# Editing a minibinder against a DUF2513 domain-containing protein

Our target is a DUF2513 domain-containing protein from Hyphomicrobiales.

Target sequence: MSTMDYHYQTMGRILSYLVEAGLSRVDFGGGDAMDIMTHRIGDEDDVLKTFADVLHWLNDEGLIRVRSIQEFDGGYAFNGVQLTSKGIAIIQAKPKDPELGESIEKKLAEPGDTDAAIYTKIGAFVGGAIAAGIQTLAG

Starting binder: GVNVSKEDFEKLINYLEEAAEIAGIISKEEAVEVAIKLRKSDDFFDYLFFAKRAIKNYDKSKGSELSIRFVKSVLKHLIEKAKEIQ

All the structures and binding effects we discuss are computed, and only experiments could confirm them.

## K to R at position 60

We begin with K to R at binder position 60, and predicted affinity is essentially unchanged. Lysine forms a salt bridge with target D35; arginine bridges to target E44 instead and leans on M34. That looks like an even trade, so the starting design remains the parent, our best so far.

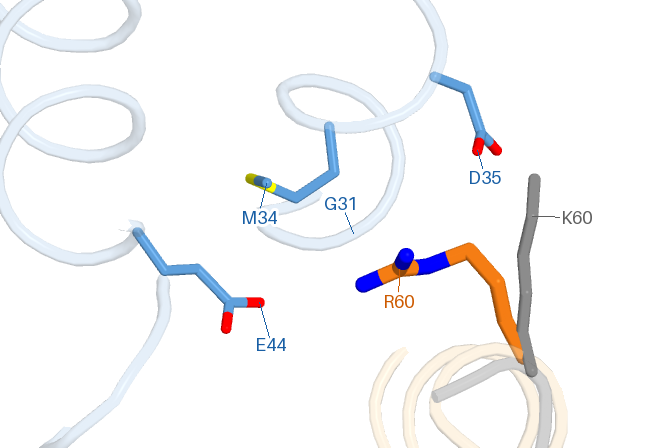
K (gray) to R (orange) at position 60, with target G31, M34, D35 and E44 in blue. Throughout, dashed lines are the polar contacts of just the one model drawn; the description keeps to bonds found in a majority of the models.

## F to Y at position 50, N to L at position 57

This step pairs F to Y at position 50 with N to L at position 57, and predicted affinity increases. Both sit in the binder's third helix. Tyrosine keeps phenylalanine's contacts with target Q70, F72 and A77, while position 57 goes from grazing target G31 to grazing M34 and G74. We cannot credit either edit alone, and both carry forward.

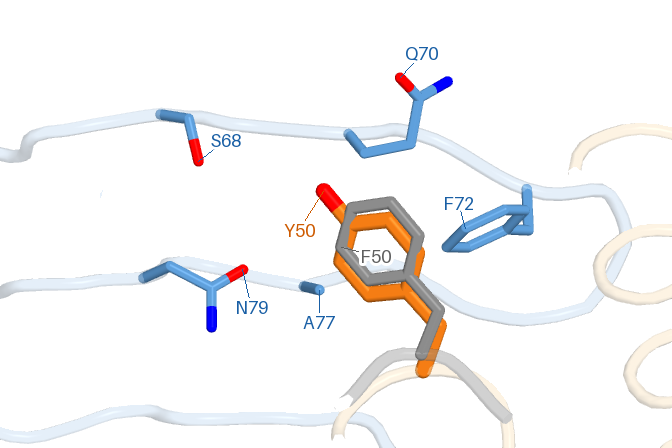
F to Y at position 50, beside target Q70, F72 and A77.

## F to N at position 70

With F to N at position 70, predicted affinity decreases sharply. In the parent, this fourth-helix residue lies against target F72, G74 and G75, with a backbone hydrogen bond to D73. The variant cannot be placed reliably; a small amide probably cannot replace the ring's broad surface.

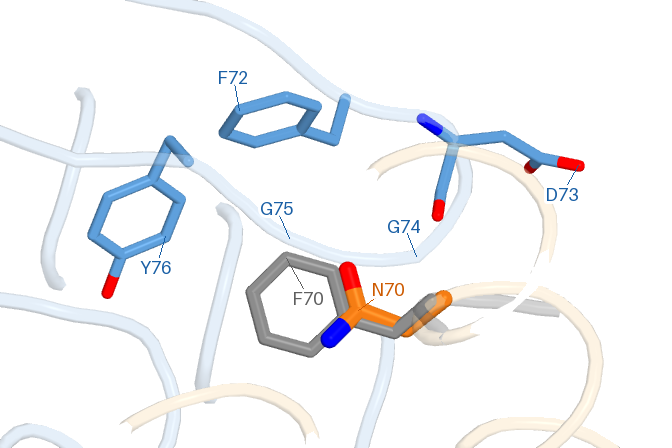
F to N at position 70, overlaid on the parent's pose near target F72, D73, G74 and G75.

## R to Y at position 69

Next door, R to Y at position 69 is far inferior by the score. Arginine pairs with the target's acidic D45 and D73, which neutral tyrosine cannot do. Lost charge is a plausible cause, though the variant's binding geometry is uncertain.

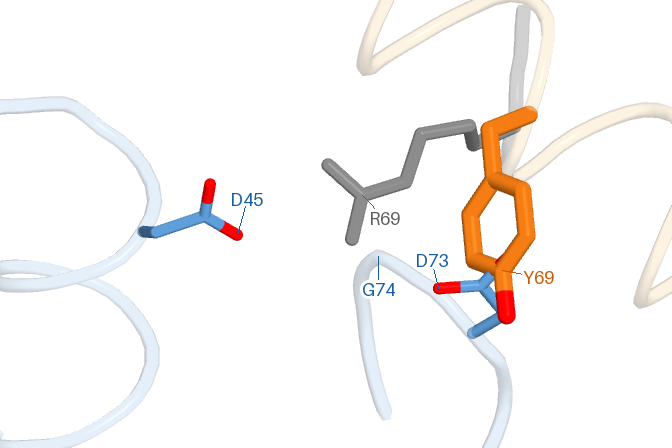
R to Y at position 69, overlaid on the parent's pose near target D45 and D73.

## L to F at position 66, V to A at position 74

Now we combine L to F at position 66 with V to A at position 74. Predicted affinity decreases greatly, and no dependable complex emerges. The parent's leucine meets target E44, L48 and G74, and its valine meets target F72. Added bulk, lost packing or both could be responsible.

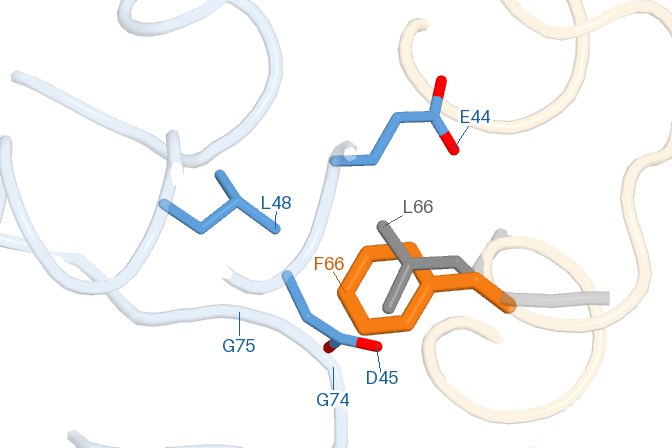
L to F at position 66, overlaid on the parent's pose near target E44, L48 and G74.

## Y to N at position 50, S to D at position 64

Together, Y to N at position 50 and S to D at position 64 are far inferior by the score. The first removes a ring from target Q70, F72 and A77; the second puts negative charge in a loop that brushes target E44. Either could hurt, and the modelled arrangement is too uncertain to help us choose.

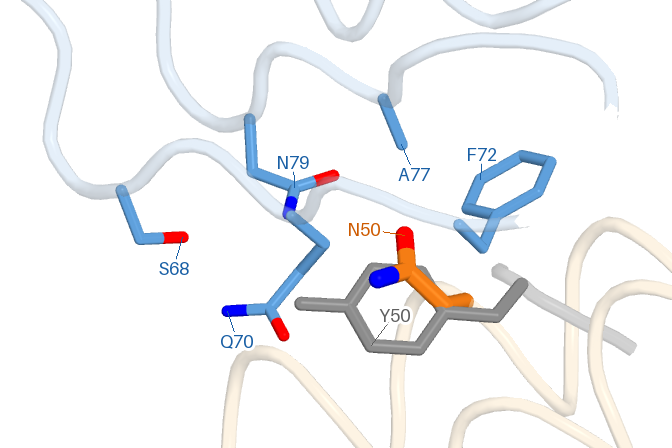
Y to N at position 50, with target Q70, F72 and A77.

## D to S at position 46

Take D to S at position 46: predicted affinity decreases. This third-helix aspartate forms a salt bridge with target R67, whereas serine only skims target S68 and N79. Binder R69 also loses its bridge to target D45. The charge pairing with R67 seems worth keeping.

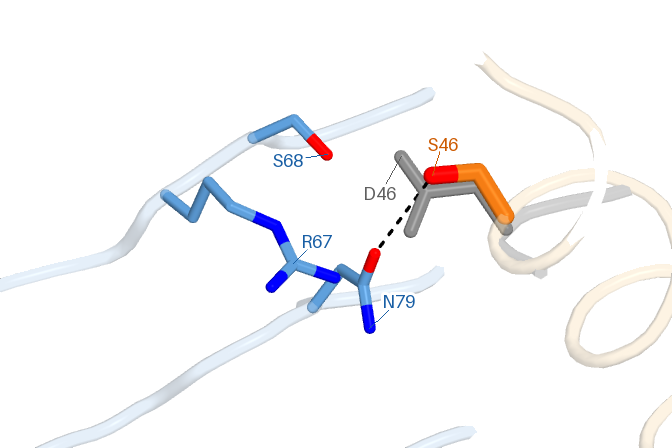
D to S at position 46, near target R67, S68 and N79.

## L to Q at position 57

L to Q at position 57 leaves predicted affinity about level. Leucine lightly touches target M34 and G74; glutamine meets G30 and hydrogen-bonds to the G74 backbone. Elsewhere, binder R53 gains a hydrogen bond to target D27, while binder H77 leaves target Q70, among other shifts. These may cancel, and the parent keeps leucine.

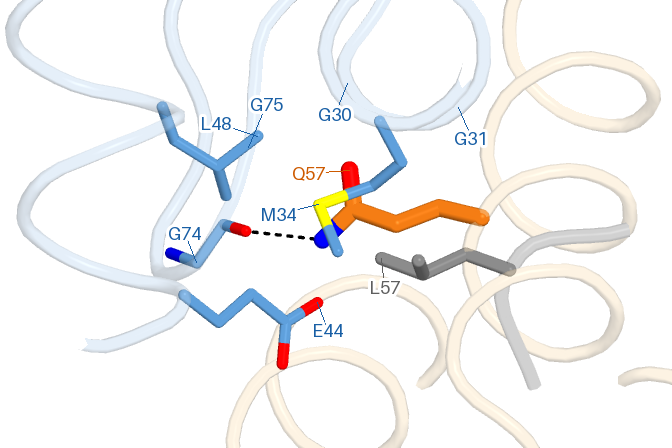
L to Q at position 57, with target G30, M34 and G74.

## F to M at position 70

By the score, F to M at position 70 is far inferior. Yet methionine still reaches target F72, G74 and G75, and the backbone bond to D73 survives. The contacts do not explain this loss. Since asparagine also fares badly, the ring's flat, rigid shape may be what counts.

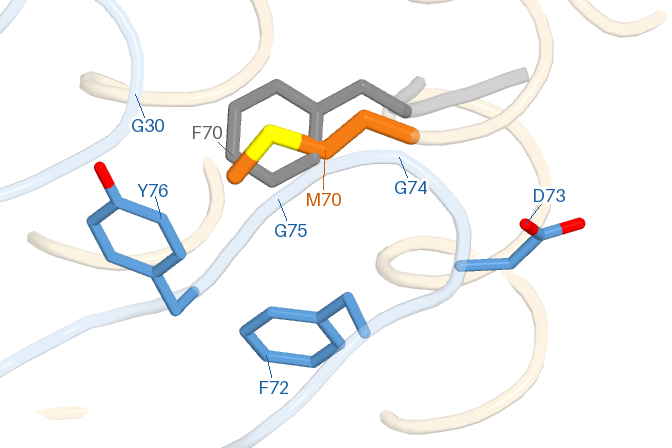
F to M at position 70, against target F72, D73, G74 and G75.

## D to W at position 46

For D to W at position 46, predicted affinity decreases steeply. Tryptophan rests against target N79 but gives up the salt bridge to R67. A small and a large neutral residue have now both lost ground, which suggests that charge matters here.

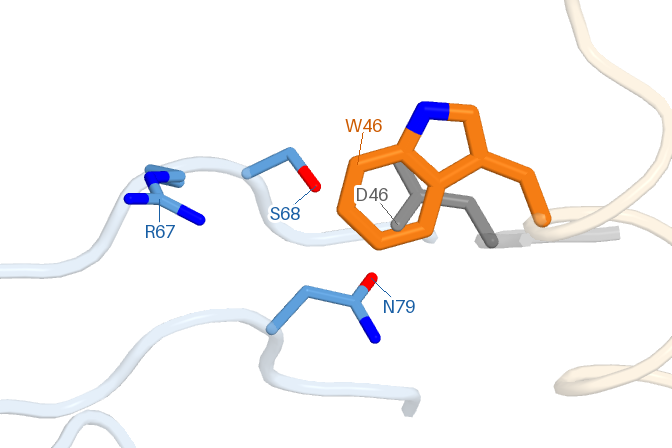
D to W at position 46, near target R67, S68 and N79.

## V to A at position 74

On its own, V to A at position 74 is far inferior by the score, with no trustworthy placement. Alanine is probably too short to support target F72 as valine does. This edit could account for the earlier paired loss, leaving phenylalanine at binder position 66 an open question.

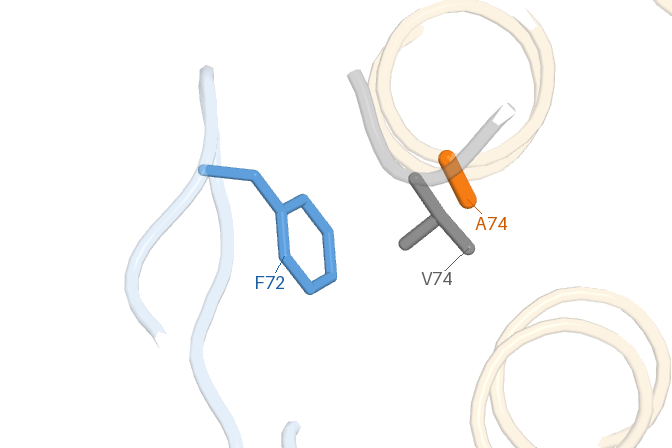
V to A at position 74, beside target F72.

## K to L at position 60

When we make K to L at position 60, predicted affinity increases. The salt bridge to target D35 gives way to contact with G31. Binder K56 also reaches target G31, and binder R53 settles against target G29 and D32, although binder R69 loses target D45. Closer packing along this glycine-rich stretch may outweigh the lost charge pairs. This becomes the parent.

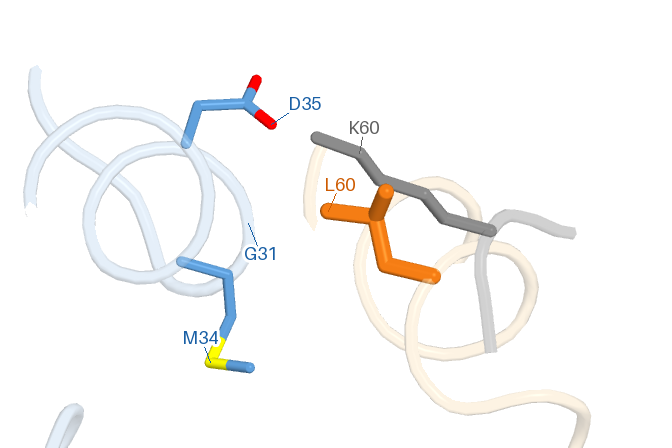
K to L at position 60, with target G31, M34 and D35.

## F to L at position 49

Our next step, F to L at position 49, is inferior by the score. From the third helix, phenylalanine spans target D27, F28, G29 and A77; leucine retains only D27. Despite gains elsewhere, including a hydrogen bond from binder Y50 to target N79, the smaller side chain apparently covers too little.

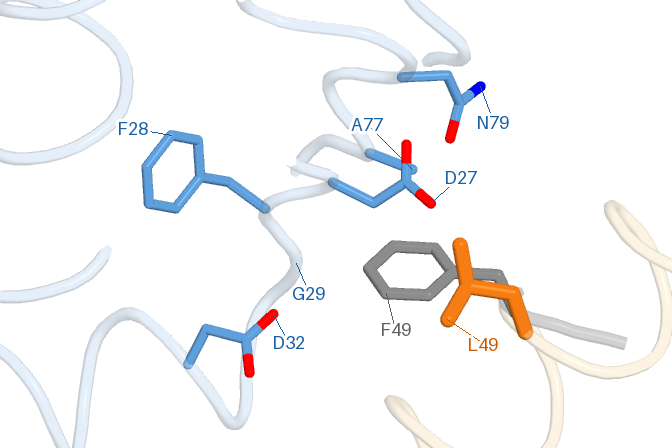
F to L at position 49, facing target D27, F28, G29 and A77.

## R to L at position 69

R to L at position 69 brings a large decrease in predicted affinity and leaves the binder's placement unresolved. In this parent, arginine lies along target D73 and forms a salt bridge with it. With the D45 bridge already gone, D73 looks like the important partner.

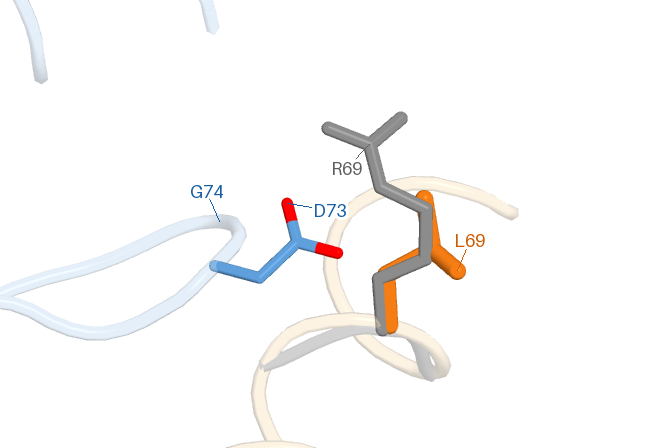
R to L at position 69, overlaid on the parent's pose near target D73 and G74.

## R to N at position 53

Now consider R to N at position 53: predicted affinity increases greatly. This third-helix arginine touches target G29 and forms a salt bridge with D32. Asparagine keeps the G29 contact and hydrogen-bonds to the backbone of G30, G31 and D32, as well as the D32 side chain. Glycines leave backbone accessible, which probably suits a short amide. Binder L57 also gains target M34, while binder L60 leaves target G31. We carry this edit forward.

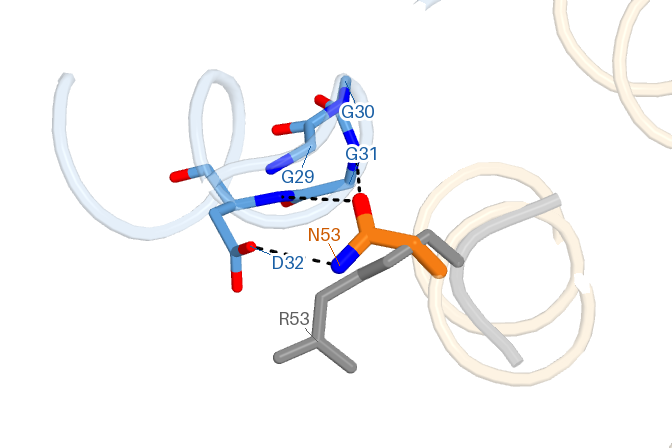
R to N at position 53, beside target G29, G30, G31 and D32.

## V to H at position 74

With V to H at position 74, the design is far inferior by the score. Histidine touches target F72 as valine does, but binder F70 loses its contact with that ring, and binder R69 no longer rests against target D73. The larger, more polar side chain may be disturbing its neighbors.

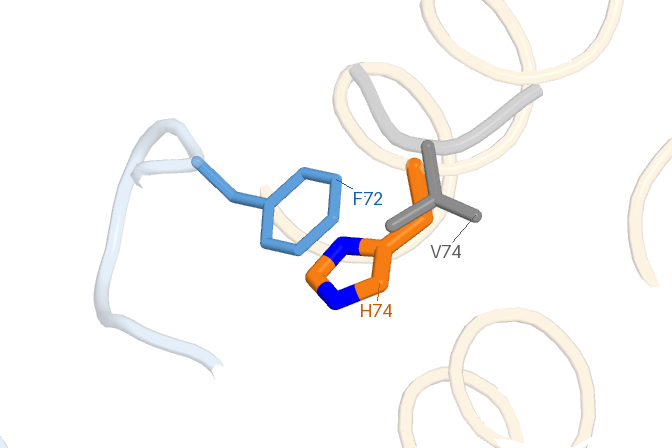
V to H at position 74, next to target F72.

## N to Y at position 53

After N to Y at position 53, predicted affinity decreases sharply. Tyrosine reaches target G29, G30, Y76 and A77 and hydrogen-bonds to the Y76 backbone, but asparagine's hydrogen bonds disappear. Broader contact seems a poor substitute for that close polar fit, so the parent stands.

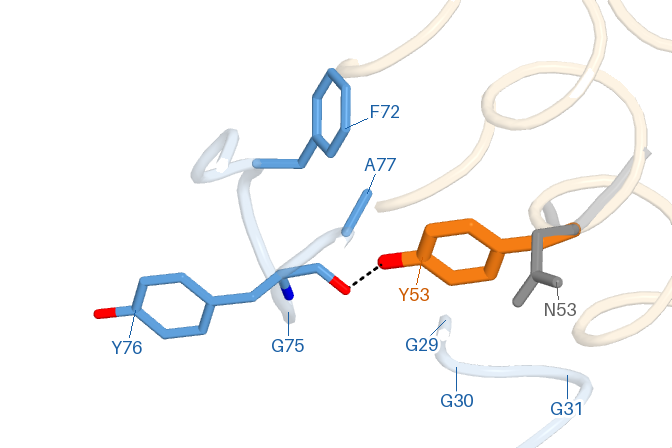
N to Y at position 53, among target G29, G30, Y76 and A77.

## What this target wants from a binder

Our best design carries F to Y at position 50, R to N at position 53, N to L at position 57 and K to L at position 60. It is far superior to the start by the score, and its interface is predicted with confidence.

Final binder: GVNVSKEDFEKLINYLEEAAEIAGIISKEEAVEVAIKLRKSDDFFDYLFYAKNAIKLYDLSKGSELSIRFVKSVLKHLIEKAKEIQ

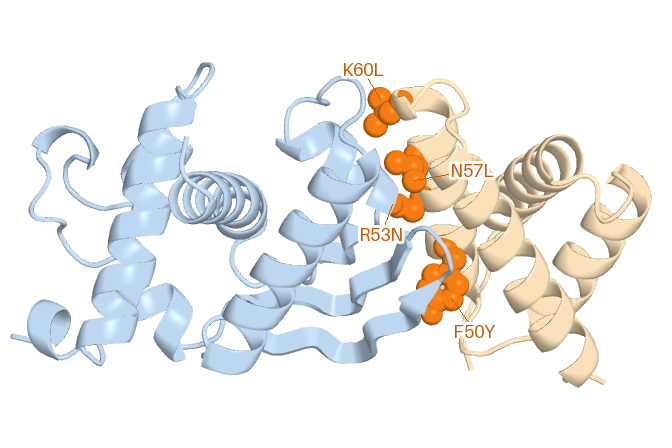
The final complex, with the target pale blue, the binder pale orange and the changed side chains as orange spheres.

On the binder's third helix, the predictions favor an acid at 46 facing target R67, a broad aromatic at 49, and asparagine at 53 bonding to target G30 through D32. Leucine is preferred to a positive charge at 60. A ring at 50 looks useful, though it is never edited alone, and 57 accepts leucine or glutamine.

On the fourth helix, they favor arginine at 69 against target D73, with phenylalanine at 70 and valine at 74 around target F72. Binder L66, S73 and H77 also line the interface, but no step isolates their roles.

Finally, the predictions advise against neutralizing binder position 46 or 69, removing the ring at 49 or 70, putting a bulky residue at 53, or either shrinking or enlarging the valine at 74.